Ranking variants of a minibinder against an Oceanithermus DUF4402 protein

The binder covered an exposed strand of the DUF4402 domain-containing protein from Oceanithermus, the largely hydrophobic loop that follows it, and a neighboring patch bearing a tryptophan and two arginines. The 77-residue minibinder paired its own first strand with the target's and laid two helices and their adjoining loops over the rest.

Target sequence: MQKKIWIAALTLVLGLAWAGGNTTNFVVRMPEILWLEINGQPTEQVPVRVEDGRVSPGVLHVRVVGNTAWRLTVTATPLAGPLTLPPERLVLAGQTLSSLERTVREGVGSARFDLNLGVRLEPGEPAGPYEGLLTFVLYRL

Starting binder sequence: QKIRITFDFSAKSEKEVVEFYGQVADKLEKEETEAAYQAIINVAENFKETFYDDEPMAKYFQDEIDYFKKKREEARQ

Predicted structure:
């Protein structure tokens, strides 16, 4: 994998600066660390399924591993099934989803939190099965 | 005299973090100075904090911190 090899094959360059005096100090600038895990998996996409009027997964266990400030956003696809339902039928952590990005959480450094996922069906609509996809984006701030 | 070590990369996995730490520690350890050992300790402490909720990773970096604190003390004497 050329991209993976390129990322892993960093060249460490030590810069030596001459200073008047008898002490030498080293200053290491930490690399950027920022990635997302959802339900124990390093992923940015979560398949969703609605059966019997219930969405699965019903909760997302989110872990951000990082050393920077960050913003997590989400988008959702329509739900495909007996009907095509708009993504606005999905609610994540009390927020109605859409095809447009919505900020779910901001933070600094590593964090763990849970996001409850729900679905709202109108009376008379089939209870399922429906399928859709959530896409998360983790931005460095 | 101040020596800066700058990394131009991002890490997307625990494996990449450990490999990267190992490269930094290996290079600085060759200096065999109190200052180099302190720099390694600072890096390891930062990674330990980043992985505070990951017991194996936090333990790995704590063991590194303990080792290099001993080396730092030896270099002071």
């Amino acid at each position: 994998m050329q991209k993976k090899i390129w990322i892993a094959a960093l060249t460490l360059v030590l810069g030596l600066a001459w200073a008047g005096g008898n002490t030498t100090n080293f200053v290491v600038r930490m690399p950027e660390i920022l990635w997302l895990e959802i339900n124990g998996q390093p992923t940015e996409q979560v398949p969703v399924r609605v059966e019997d009027g219930r969405v699965s997964p019903g909760v997302l266990h989110v872990r951000v591993v990082g050393n920077t400030a960050w913003r997590l956003t989400v988008t959702a696809t329509p739900l495909a099934g007996p009907l095509t339902l708009p993504p606005e039928r999905l609610v994540l952590a009390g927020q109605t989803l859409s095809s447009l990005e919505r900020t779910v959480r901001e933070g600094v450094g590593s964090a763990r939190f849970d996001l409850n996922l729900g679905v709202r069906l109108e009376p008379g609509e089939p209870a399922g099965p429906y399928e859709g996809l959530l896409t998360f984006v983790l931005y460095r701030l | 005299q101040k020596i800066r070590i700058t990394f131009d990369f991002s890490a997307k996995s625990e494996k990449e973090v450990v490999e990267f730490y190992g490269q930094v520690a290996d290079k600085l350890e060759k200096e065999e100075t109190e200052a180099a050992y302190q720099a390694i300790i600072n890096v390891a402490e930062n990674f330990k904090e980043t992985f505070y909720d990951d017991e194996p990773m936090a333990k790995y970096f704590q063991d590194e911190i303990d080792y290099f604190k001993k080396k730092r003390e030896e270099a002071r004497q």

All structures and changes in binding described here were computed, not measured. Each round mutated the best binder so far, called the parent sequence.

Round 1 combined I3R/A35I/D53S. In the binder, Ile3 of the strand lay against target Leu16, Thr24 and Phe26, Ala35 of the second helix touched the same Phe26, and Asp53 in a loop formed salt bridges with target Arg63 and Arg112. Our calculations indicated that these mutations strongly disfavored complex formation, and they were dropped. The binder shifted, Arg3 kept the strand pairing but lost target Leu16, and Ser53 only grazed Arg112. Lost hydrophobic contact and lost charge pairing were both plausible causes, but could not be separated.

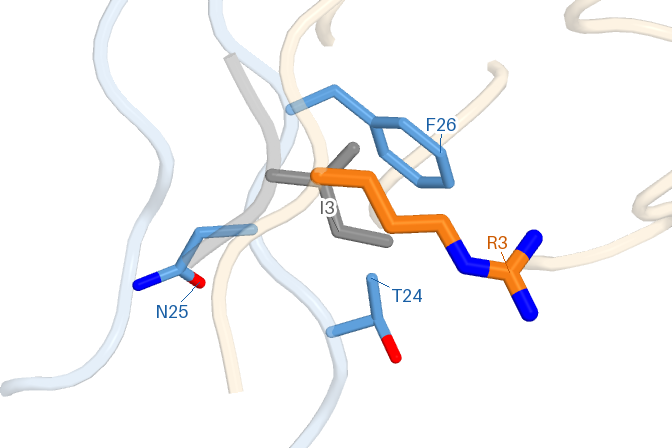
I3R beside target Thr24, Asn25 and Phe26, with the old binder overlaid on the new pose, the old side chain gray, the new one orange and target residues blue. Each close-up shows one of several predicted models, with close polar atoms joined by dashes; only those that persist from model to model count as bonds in the text.

Round 2 made D53K alone, at the aspartate that paired with target Arg63 and Arg112. Following this mutation, the modelled complex was far less stable, so the parent sequence stayed. The variant could not be placed reliably on the target. Probably lysine turned an attraction to the arginines into a repulsion.

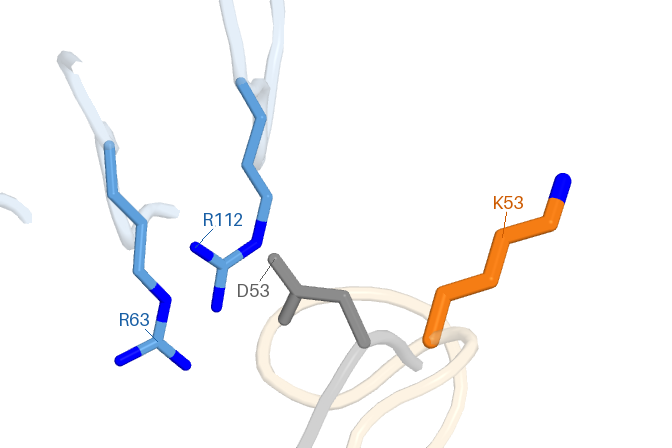
D53K overlaid on the earlier pose, near target Arg63 and Arg112.

Round 3 tested D54W at the next loop position, where the aspartate formed a salt bridge with target Arg63. For this variant, the interface was predicted to bind much worse, and it was set aside. Trp54 hardly reached target Arg63 and Arg112, and binder Val17 lost contact with target Ile33. The large neutral ring apparently offered little to replace the charge pair.

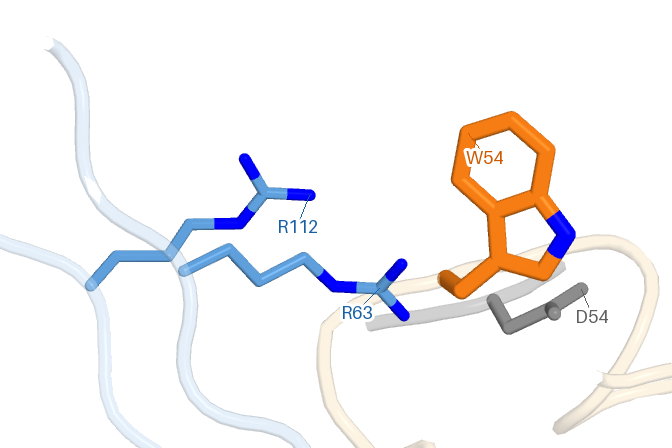
D54W with target Arg63 and Arg112.

Round 4 joined F9N/E16W/L28Y. Binder Phe9, in the loop after the strand, rested on target Pro31. In the first helix, Glu16 had no consistent partner and Leu28 met target Phe26. Introducing the three gave a steep decline in predicted binding, and none was kept. No dependable bound arrangement emerged, so contacts could not show which mutation was responsible.

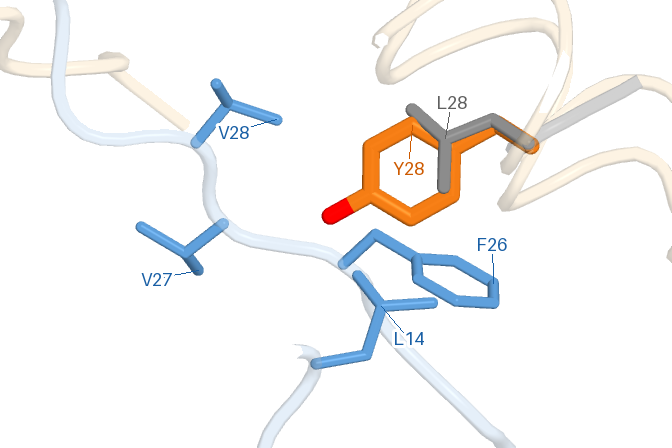
L28Y overlaid on the earlier pose, among target Leu14, Phe26, Val27 and Val28.

Round 5 tried E16Q, at the helix glutamate that lacked a lasting target contact. The bottom line was that predicted binding was essentially unaffected, and the parent sequence stood. Gln16 also stayed free of the target, suggesting that the negative charge mattered little. Binder Phe7 and Ala39 lost contacts at no evident cost.

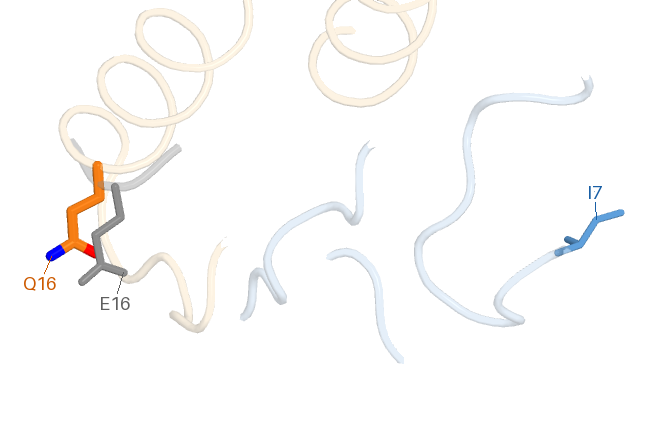
E16Q with target Ile7.

Round 6 made K2Q in the binder's strand, where lysine leaned on target Val27. Computed binding by the variant surpassed that of the parent sequence, which it replaced. Gln2 touched the same valine, so the contacts did not explain the gain. One possibility is that an uncharged side chain sat more comfortably beside this nonpolar residue.

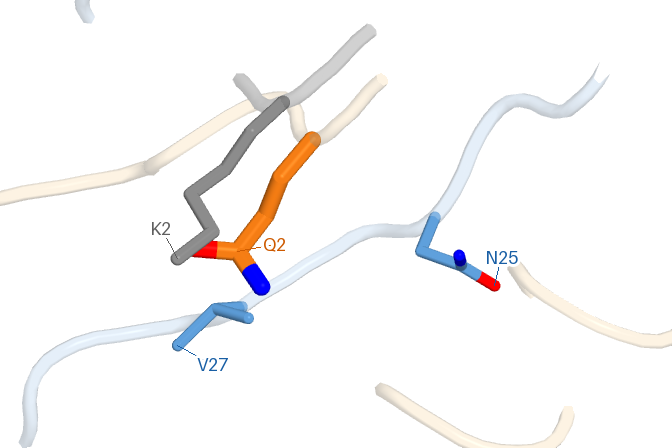
K2Q beside target Asn25 and Val27.

Round 7 introduced E14P near the start of the first helix, where glutamate lay against target Trp35 and formed a salt bridge with Arg63, although close to the target's like-charged Glu37. Our calculations indicated that E14P greatly disfavored complex formation, and it was rejected. The model found no trustworthy placement. Proline cannot supply the salt bridge, and its ring may also have distorted the local backbone.

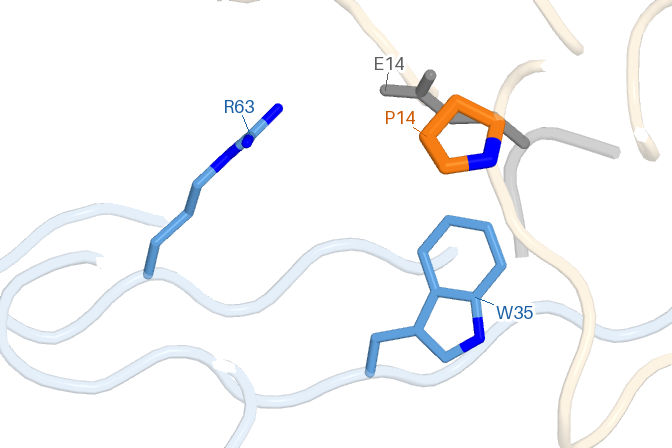
E14P with target Trp35 and Arg63.

Round 8 combined T6V/E16K/D53E. Binder Thr6, just past the strand, touched target Arg29, while Glu16 had no regular contact and Asp53 bridged target Arg63 and Arg112. Following these mutations, the predicted complex was much less stable, and the parent sequence was retained. In a shifted pose, Val6 still met Arg29 and Lys16 remained free, but Glu53 paired only with Arg112. The longer acid may have fitted poorly, although its effect was not isolated.

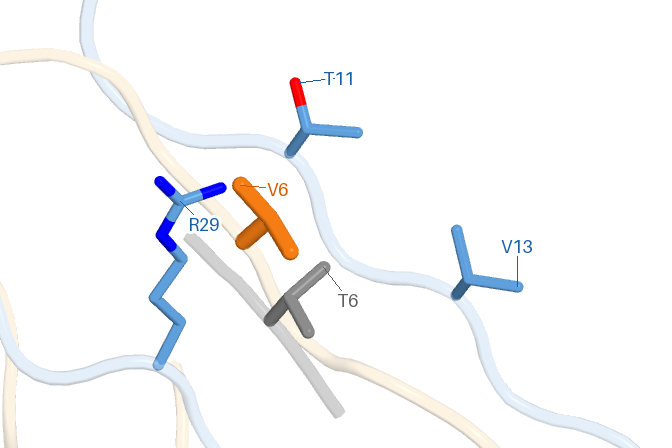
T6V near target Thr11, Val13 and Arg29.

Round 9 tested F20M in the first helix, where phenylalanine covered target Pro31. The modelled interface bound about the same, and the mutation was not carried forward. Met20 still met that proline, and binder Phe7 gained contact with target Met30 and Pro31, while some other contacts lapsed. An aromatic ring seemed unnecessary at position 20.

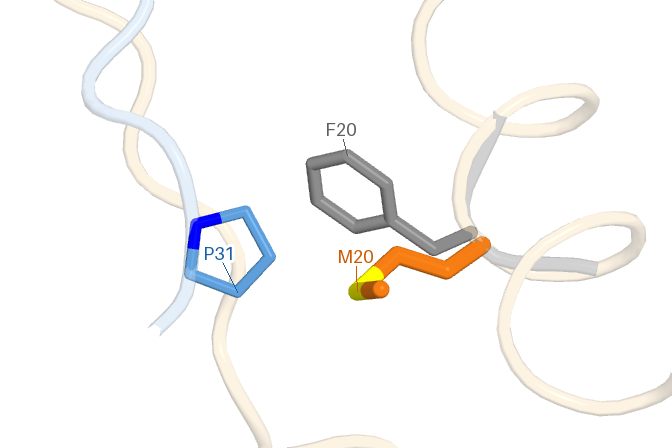
F20M beside target Pro31, with the old binder overlaid on the new pose.

Round 10 made A11P in the loop before the first helix, where alanine shared a backbone hydrogen bond with target Glu32. Introducing it gave an improvement in predicted binding, and A11P joined K2Q in the parent sequence. Pro11 gave up that bond and nestled against target Pro31, while binder Ser10 hydrogen-bonded to the Glu32 backbone instead. Proline may have stiffened the loop in a suitable shape while adding nonpolar contact.

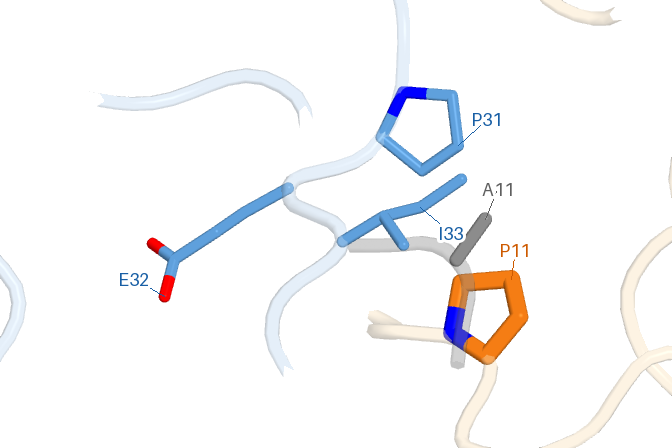
A11P with target Pro31, Glu32 and Ile33.

Round 11 tried F9K in the same loop, where phenylalanine now lay against target Trp6 and Ala9. The upshot was no real change in computed binding, so Phe9 stayed. The binder moved, Lys9 merely brushed target Pro31, and binder Pro11 reached target Ile33. The ring's contacts were probably dispensable, or offset by the new packing.

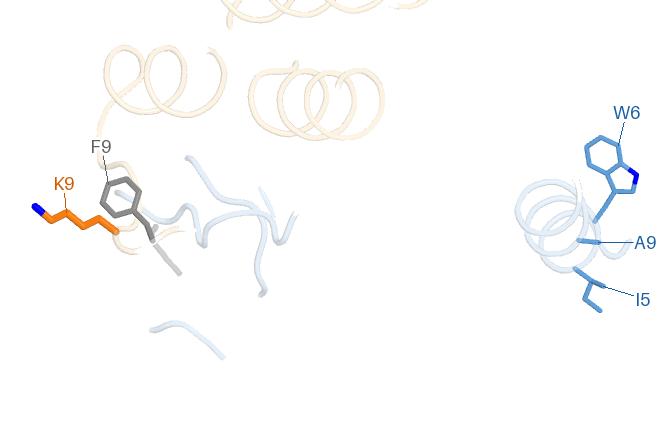
F9K with target Ile5, Trp6 and Ala9.

Round 12 joined R4D/F20Q/Y52H. Binder Arg4, in the strand, made a backbone hydrogen bond with target Val13, Phe20 touched target Pro31, and Tyr52, in the loop after the second helix, touched target Ser110. Predicted binding by this variant exceeded that of the parent sequence, and all three mutations were adopted. Asp4 only skimmed target Val27, Gln20 had no stable partner, and His52 stayed on Ser110. Binder Pro11 gained target Ile33, while Asp53 lost its bridge to target Arg63. These contacts did not account for the gain, and no single mutation could be credited.

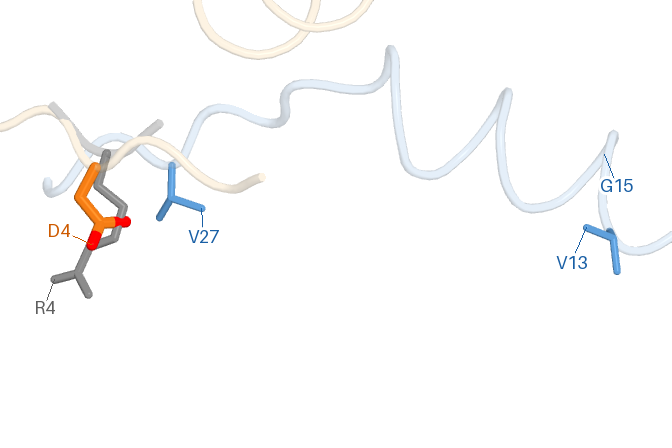
R4D near target Val13, Gly15 and Val27.

Round 13 tested A35G, at the second-helix alanine resting on target Phe26. Our calculations indicated that it was roughly neutral toward complex formation, and alanine was kept. Gly35 scarcely reached the ring, but the other binder residues around it presumably made one methyl group expendable.

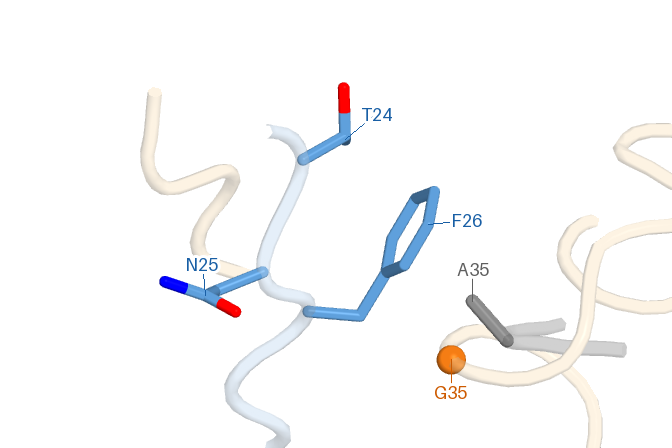
A35G with target Thr24, Asn25 and Phe26.

Round 14 made Q2Y, at the strand glutamine beside target Val27. Following this mutation, the modelled complex was about equally stable, leaving the parent sequence unchanged. Tyr2 lay against target Leu16 and Asn25 instead, and binder Ile5 lost target Val28. The ring seemed to trade contacts without net benefit.

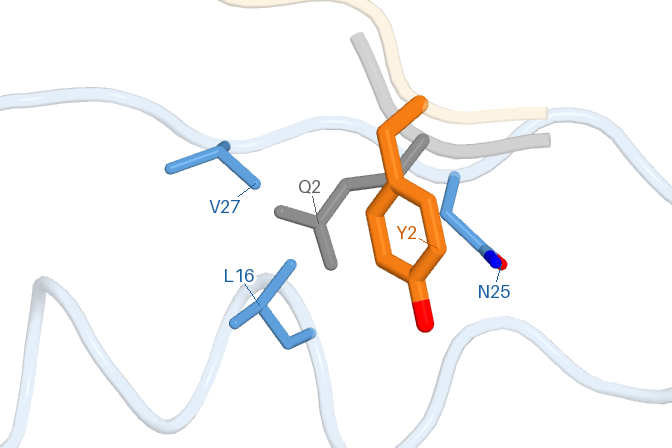
Q2Y near target Leu16, Asn25 and Val27, with the old binder overlaid on the new pose.

Round 15 introduced D53W, where aspartate now held target Arg112 through a salt bridge, packing and a backbone hydrogen bond. For this variant, the interface was predicted to bind worse, and it was discarded. Trp53 spread over target Ser110 and Arg112, and binder Asp54 pressed against target Arg63. The added packing apparently could not repay the lost polar interactions.

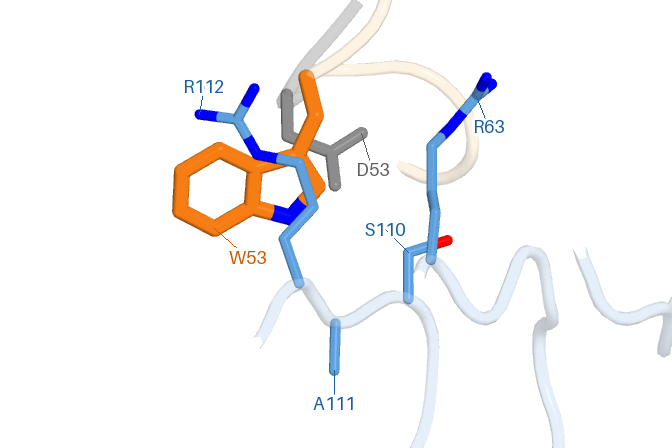
D53W with target Arg63, Ser110, Ala111 and Arg112.

Round 16 tried Q2V, again replacing the glutamine next to target Val27. Introducing it gave no appreciable shift in predicted binding, and Gln2 remained. Val2 kept the same contact. Since glutamine, tyrosine and valine fared alike, the earlier gain here probably came from removing lysine.

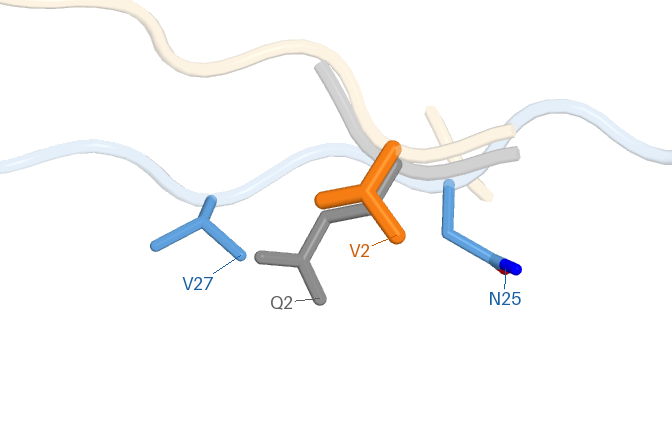
Q2V beside target Asn25 and Val27.

The best design overall carried K2Q/R4D/A11P/F20Q/Y52H. It was predicted to bind far better than the start, with a confidently modelled interface.

Final binder sequence: QQIDITFDFSPKSEKEVVEQYGQVADKLEKEETEAAYQAIINVAENFKETFHDDEPMAKYFQDEIDYFKKKREEARQ

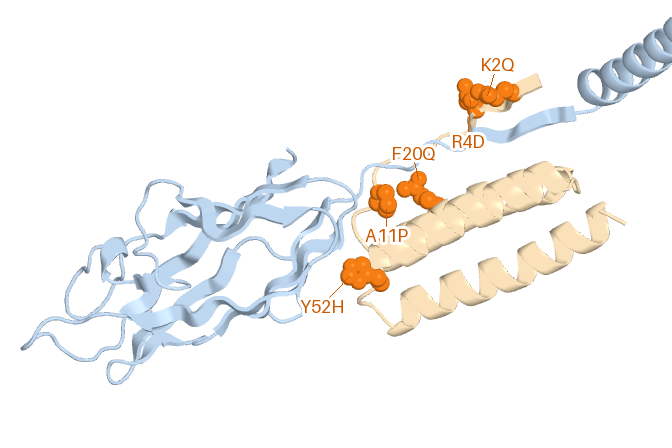
The whole final complex, with the target pale blue, the binder pale orange and side chains that differ from the start as orange spheres.

The predictions favored a binder that paired the backbone of Gln1, Ile3 and Ile5 with the target's strand and covered the adjacent surface with mostly nonpolar side chains. Binder Ile3, Leu28 and the second-helix alanines surrounded target Phe26, while binder Phe7, Val43 and Phe47 covered the target from Val28 to Ile33, and binder Val17 and Phe51 met target Trp35. Most of these positions were never varied alone, so their importance was inferred from the models. Single mutations supported proline at binder position 11 and an uncharged residue at position 2, while positions 9, 16, 20 and 35 tolerated some change.

Near target Arg63 and Arg112, the predictions favored the binder's acidic Glu14, Asp53 and Asp54. The changes to avoid were lysine at 53, tryptophan in place of either aspartate, and proline at 14, each of which lowered predicted binding on its own.